The target is an HPr family phosphocarrier protein from Thiopseudomonas alkaliphila.

Target sequence: MLTTQLTIVNQRGLHGRASMKFVELARRFPCEIQAGTSLEQLVDGKNILSLMLLAAAKGQQIVITAKGEAQQEAITALTELVEAGFYEEQ

Starting antibody Fv, with heavy and light chains each numbered sequentially: VH: EVKLQESGPSLVKPSQTLSLTCSVTGDSSTSDEWSWIRQFPGNRLEYMGFVELSGSTYYNPSLKSRISITRDTSKNQYYLDLNSVTTEDTAVYYCANLLFGYWGQGTTVTVSS VL: DIELTQSPATLSVTPGNSVSISCRASQSISAAAGFVFLFWYQQKSHESPRLLIKYADELASGIPSRFSGSGSGTDFTLSINSVETEDLAVYFCQQESRNSTTFGGGTKLEIK

Modelled complex:
């Protein structure tokens, strides 16, 4: 299992469109992917409703875990997405 | 099932304000962003802007001096106002949730004297 | 803004043949791990657009497998394998970049 902690950098934060980008990218990997505001509060990273409810704002941190086949590739791809600000205004 | 329905006048005179309503019915618990898109004669599509559930907006820069998108969450309705229209604003107007691929049926607006 | 140029503007095809429609972006559309915010829509006469392909190559729910998408960078393709008469429509590409959304000019598919 791989774990990373990232800071939200886009102005709108983890709103509906950004959450959908995360989910659709995550679904391209066979591994289990979870995300949350802490390791104690992880939700299914492939579930749009769960991610939207995190409501992480610019400057807040999120934790992403990946467990299984292609876990390193998943963490790398999701890290790039989050650090790019979901390709939205920062 | 989520359904979107545009309503408003089909004929508007030049220099007036075009005002349209998008009514949303069905399960919309995952939707937080509603867009307006228009289609000119000859099929060209133009993205106009969106409003979020929070009230925040984005407007296409080509329209930003003339456009206002607002909402009434208690009615689940979303509004487009386009000021100072000309005949070049004649188009079919759609409301949409592009996140989930939901589009209304569209409403035709003609700007003519 | 990223300008999208579609070609050809019009195609005529006999049912059962295959076609390809091109969408070229004025600058590269790149995202994490090749994840591209490029979409294809079908619009039949007197109907609203219908999503066909999302993220350049992923078939949308309920869309027949004869439709497919490909491409990266600036060049993208919608393919229809074994065209059917109900495929008569205008096809649009659409991109999203920094909240900016633009559409291609459309390609009209005619059935002969």

All structures and binding outcomes here are predictions from modelled interfaces, not measurements.

Would aspartate in place of heavy Glu52, leucine in place of light Phe35 and tyrosine in place of light Arg98 strengthen the antibody's grip?

Result: Yes, predicted binding strengthens, and this becomes the running best. Light Tyr98 keeps the backbone hydrogen bond to target Tyr87 and adds packing against Tyr87 and Glu88. Heavy Asp52 preserves the salt bridge to target Arg12, while light Leu35 retains target Glu24, Leu25 and Arg28 but loses Lys21. The added packing may help, though no substitution is isolated.

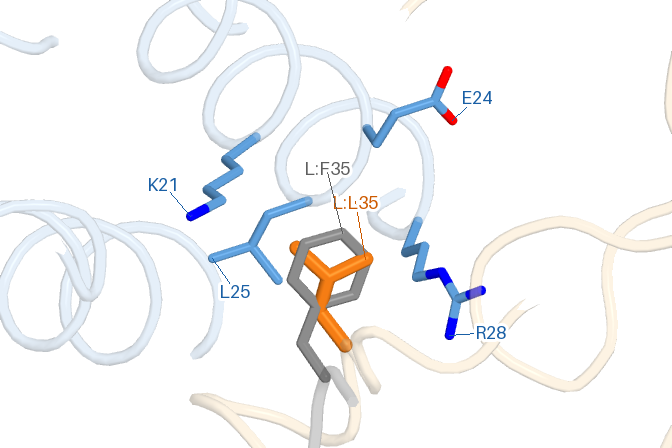
Leucine in place of light Phe35 near target Lys21, Glu24, Leu25 and Arg28, with the old side chain gray, the new orange and the target blue. Only one of the repeated predictions is pictured each time, with dashes for its possible hydrogen bonds; some don't hold up in repeat predictions, and the text doesn't count them.

Do aspartate, tryptophan and serine in place of light Ala31, Ala32 and Asn99, respectively, improve recognition?

Result: No, predicted recognition worsens sharply. Light Asp31 loses alanine's packing on target Tyr87, and light Ser99 finds no steady partner. Bulky light Trp32 reaches target Lys21 and Tyr87, but light Lys54 loses its salt bridge to target Glu24, suggesting a displaced interface.

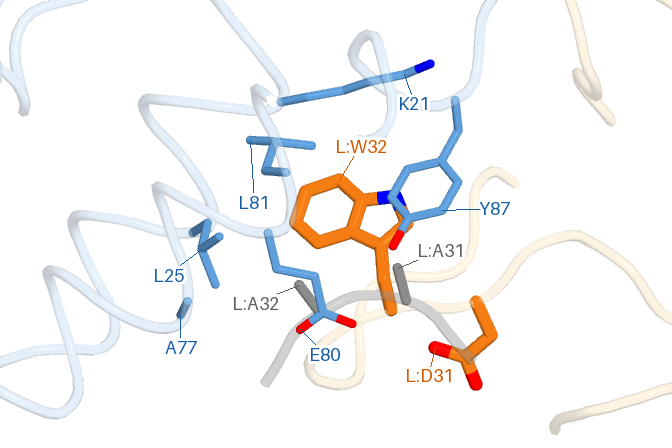
Light Asp31 and Trp32 in place of alanines, near target Lys21, Leu25 and Tyr87.

What happens to affinity with leucine in place of heavy Phe50 and phenylalanine in place of light Leu35?

Result: Predicted affinity falls, despite some new contacts elsewhere. Heavy Phe50 lies against target Arg12 and Arg17, whereas leucine reaches only Arg12; an aromatic face may suit these flat, charged groups better. Light Phe35 touches the same residues as leucine.

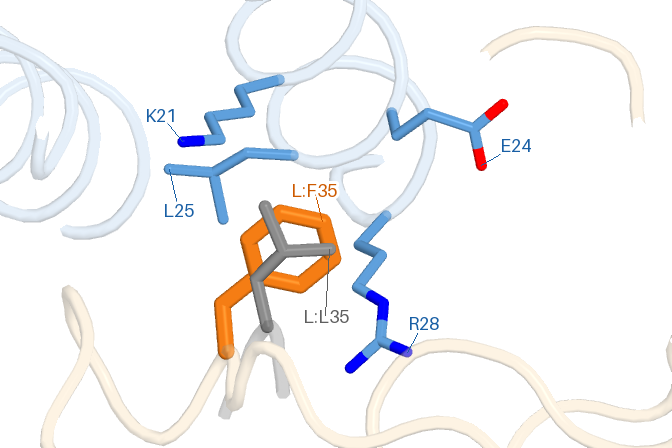
Phenylalanine in place of light Leu35, near target Glu24, Leu25 and Arg28.

Is binding lower or higher with leucine in place of both heavy Ser31 and light Glu58?

Result: Higher, by prediction, and both substitutions join the running best. Light Glu58 sits near target Glu24, so a neutral leucine plausibly relieves repulsion. Heavy position 31 makes no steady contact either way. Heavy Leu99 and light Tyr55 also gain packing on target Met20.

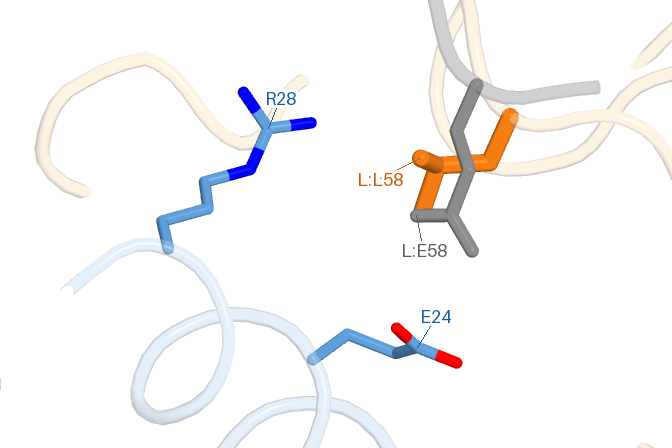
Leucine in place of light Glu58, near target Glu24 and Arg28.

What happens to binding in the variant with arginine in place of heavy Thr30, valine in place of light Leu35 and glutamine in place of light Phe37?

Result: It is predicted to drop steeply. In the running best, light Leu35 spans the target helix at Lys21, Glu24, Leu25 and Arg28; the shorter valine reaches only Leu25. Light Gln37 keeps target Lys21 but loses Tyr87, and heavy Arg30 still touches target Leu49. Thinner packing probably contributes.

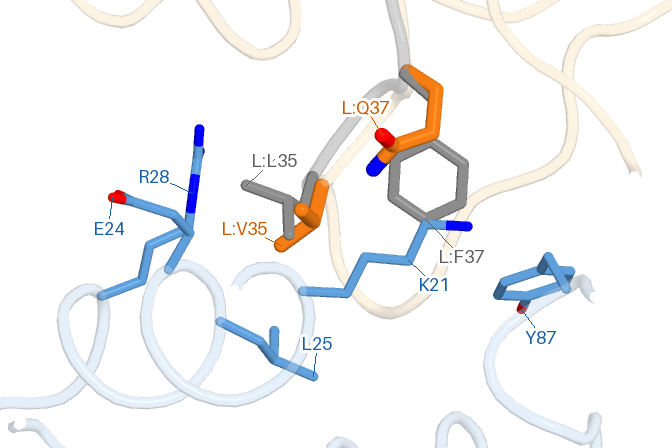
Light Val35 and Gln37 in place of leucine and phenylalanine, near target Lys21, Leu25 and Tyr87.

Would valine in place of light Phe37 tighten the grip?

Result: No, the modelled grip weakens. The ring in CDR-L1 packs against both target Lys21 and Tyr87, while valine only grazes Lys21. This lone substitution suggests that a nonpolar side chain here also needs reach.

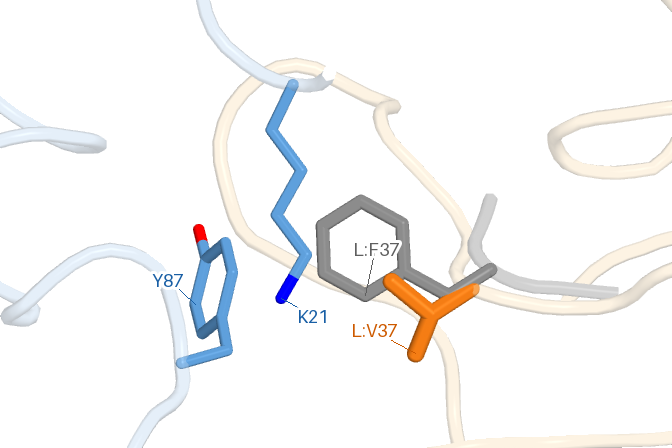
Valine in place of light Phe37, near target Lys21 and Tyr87.

Do threonine in place of light Ser30 and serine in place of light Asp57 improve recognition?

Result: No, computed recognition worsens. Light Thr30 touches target Tyr87 just as serine does. Light Ser57, however, is uncharged and gives up the salt bridge to target Arg28, the likelier cost.

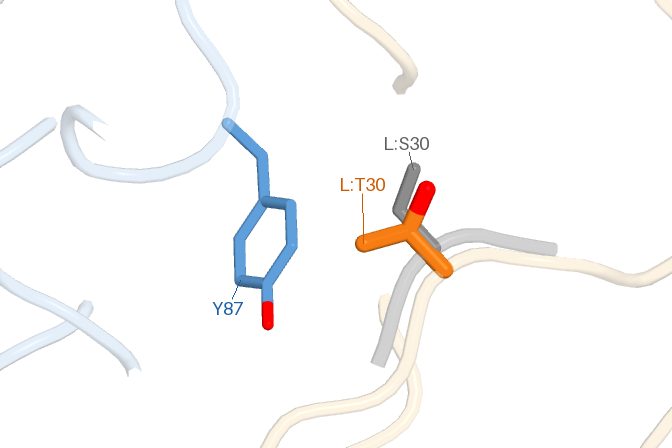
Threonine in place of light Ser30, near target Tyr87.

What happens to affinity with asparagine in place of heavy Glu33 and proline in place of light Ala31?

Result: Predicted affinity falls sharply, and the variant has no reliable docked arrangement. Heavy Glu33 normally forms salt bridges with target Arg12 and Arg17, which neutral asparagine cannot do. Light Ala31 has a backbone hydrogen bond to target Tyr87, and proline constrains the backbone and lacks an amide hydrogen. Either could be responsible.

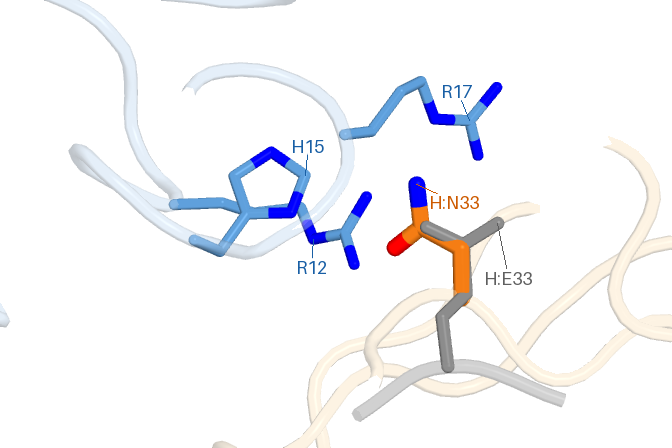
Asparagine in place of heavy Glu33, overlaid on the earlier design's pose near target Arg12, His15 and Arg17.

Is binding lower or higher with lysine in place of both light Tyr55 and Asn99?

Result: Much lower, as modelled. Light Tyr55 covers target Met20 and Glu24, but lysine keeps only Glu24, without forming a salt bridge. Light Lys99 loses asparagine's faint contacts, perhaps repelled by target Arg12 and Arg17.

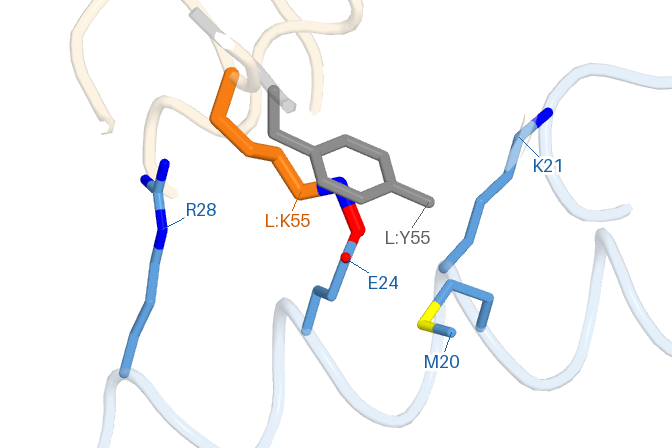
Lysine in place of light Tyr55, near target Met20 and Glu24.

What happens to binding with glutamate in place of heavy Asp32 and proline in place of light Leu35?

Result: It likely goes far down. Heavy Glu32 keeps the hydrogen bond to the backbone of target Gly16 and adds packing on Gly16 and Met52. Light Pro35, like valine earlier, retains only target Leu25, which again points to lost coverage of the helix.

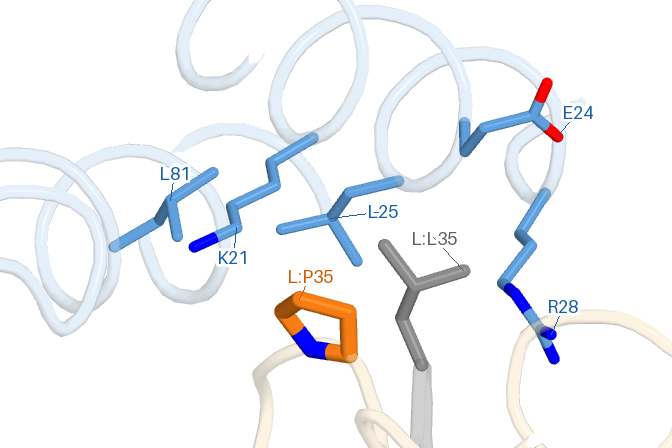
Proline in place of light Leu35, near target Lys21, Glu24, Leu25 and Arg28.

Would serine in place of light Ala31 strengthen the grip?

Result: Yes, predicted binding strengthens, giving a new running best. Position 31 trades its backbone hydrogen bond to target Tyr87 for packing against it. Neighbouring light Ala32 takes over that bond and now touches target Glu80 instead of Leu81. The small polar side chain may let the loop settle more favorably.

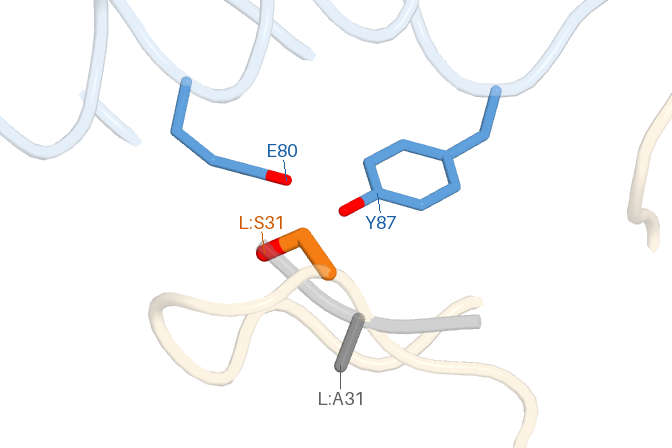
Serine in place of light Ala31, near target Glu80 and Tyr87.

Do phenylalanine in place of heavy Tyr58, proline in place of heavy Leu99 and aspartate in place of light Ser31 improve recognition?

Result: No, recognition is predicted to worsen. Heavy Leu99 in CDR-H3 covers target Gly16, Arg17 and Met20; compact proline keeps only Arg17. Light Asp31 takes the backbone bond to target Tyr87 as light Ala32 loses it. Both may matter, while heavy position 58 stays out of steady contact.

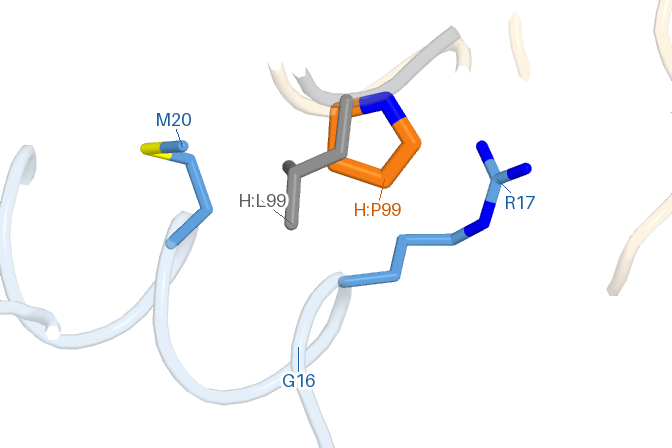
Proline in place of heavy Leu99, near target Gly16, Arg17 and Met20.

What happens to affinity with valine in place of light Ala32 and aspartate in place of light Asn99?

Result: Predicted affinity holds about steady, so the running best stays. Light Val32 packs more widely, adding target Leu25 and Leu81, but loses the backbone bond to Tyr87. Light Asp99 turns a hydrogen bond with target Arg17 into a salt bridge, yet approaches the like charges of Glu88 and Glu89. Gains and costs may cancel.

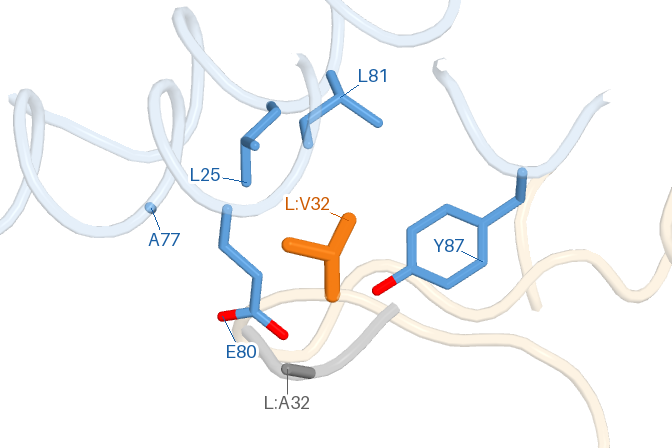
Valine in place of light Ala32, near target Leu25, Glu80, Leu81 and Tyr87.

Is binding lower or higher with phenylalanine in place of both light Tyr55 and Leu58, and alanine in place of light Tyr98?

Result: Far lower, by prediction. The phenylalanines keep existing contacts and add target Lys21 and Arg28, respectively. Light Ala98 hardly reaches target Tyr87, losing tyrosine's backbone bond and its packing on Tyr87 and Glu88. That loss is the most plausible cause.

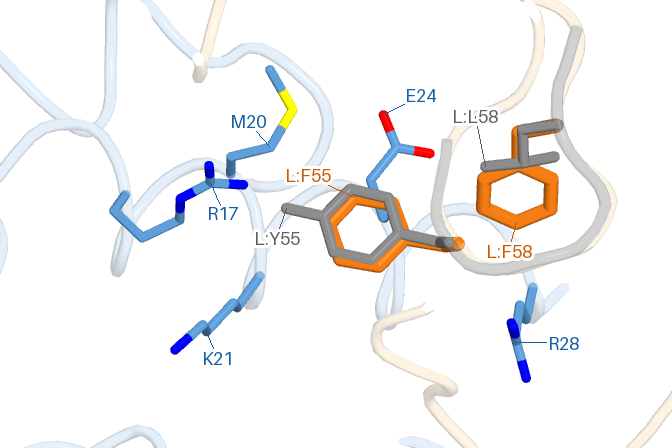
Light Phe55 and Phe58 in place of tyrosine and leucine, near target Met20, Lys21, Glu24 and Arg28.

What happens to binding with aspartate alone in place of light Ser31?

Result: It likely goes down. Aspartate swaps packing on target Tyr87 for a backbone bond, and light Ala32 again loses its hold on target Tyr87 and Glu80. Negative charge may be unwelcome near acidic Glu80.

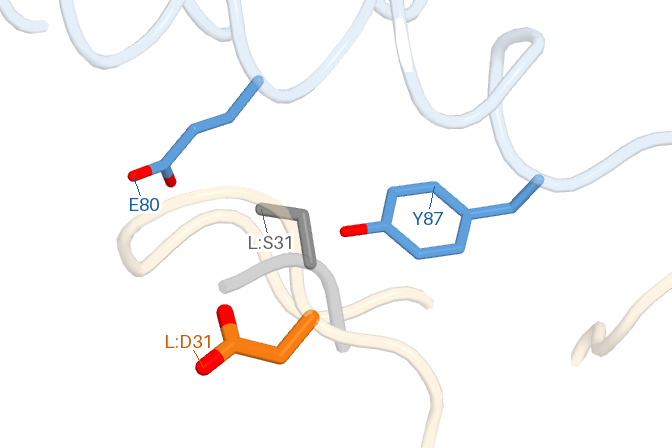
Aspartate in place of light Ser31, near target Glu80 and Tyr87.

Would tryptophan, alanine and phenylalanine in place of light Ser31, Gly34 and Leu35, respectively, strengthen the grip?

Result: No, the predicted grip weakens greatly. Light Trp31 still touches target Tyr87 and light Phe35 adds target Leu81, but backbone bonds vanish from light position 34 to target Arg28 and from light Ala32 to Tyr87. Extra bulk and the loss of flexible glycine may distort the loop.

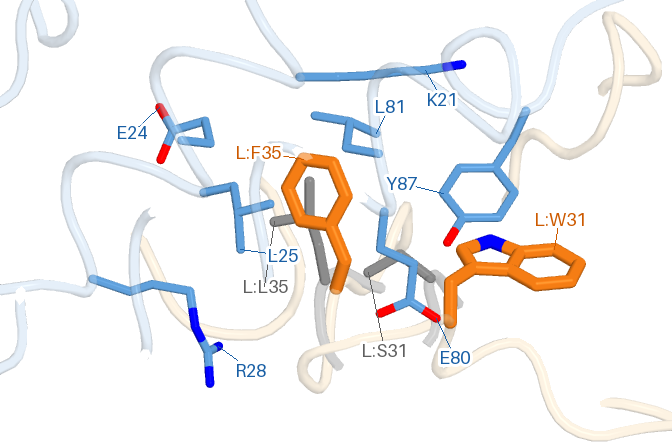
Light Trp31 and Phe35 in place of serine and leucine, near target Lys21, Leu25, Leu81 and Tyr87.

The best design overall carries heavy Leu31 and Asp52 with light Ser31, Leu35, Leu58 and Tyr98. It is predicted to bind far better than the start, with a confidently modelled interface.

Its sequence: VH: EVKLQESGPSLVKPSQTLSLTCSVTGDSSTLDEWSWIRQFPGNRLEYMGFVDLSGSTYYNPSLKSRISITRDTSKNQYYLDLNSVTTEDTAVYYCANLLFGYWGQGTTVTVSS VL: DIELTQSPATLSVTPGNSVSISCRASQSISSAAGLVFLFWYQQKSHESPRLLIKYADLLASGIPSRFSGSGSGTDFTLSINSVETEDLAVYFCQQESYNSTTFGGGTKLEIK

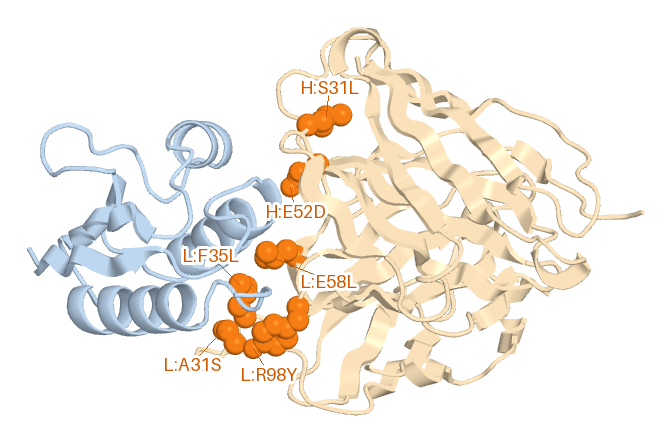
The whole final complex, with the target pale blue, the antibody pale orange and side chains that differ from the start as orange spheres.

For this target, the predictions favor acidic partners for its arginines: heavy Glu33 and Asp52 at the Arg12 and Arg17 patch, and probably light Asp57 near Arg28. They favor substantial nonpolar or aromatic side chains along the helix from target Gly16 to Leu25, supplied by heavy Phe50 and Leu99 and light Leu35, Phe37 and Tyr55. Target Tyr87 appears best served by light Phe37 and Tyr98, plus a loop that stays small at light positions 31, 32 and 34 and keeps its backbone bonds.

They disfavor shortening these packing residues, adding proline or tryptophan to CDR-L1, and placing acids at light positions 31 and 58, near target Glu80 and Glu24. The evidence is clearest at light positions 31 and 37, which are varied alone; the rest is inferred from combined substitutions.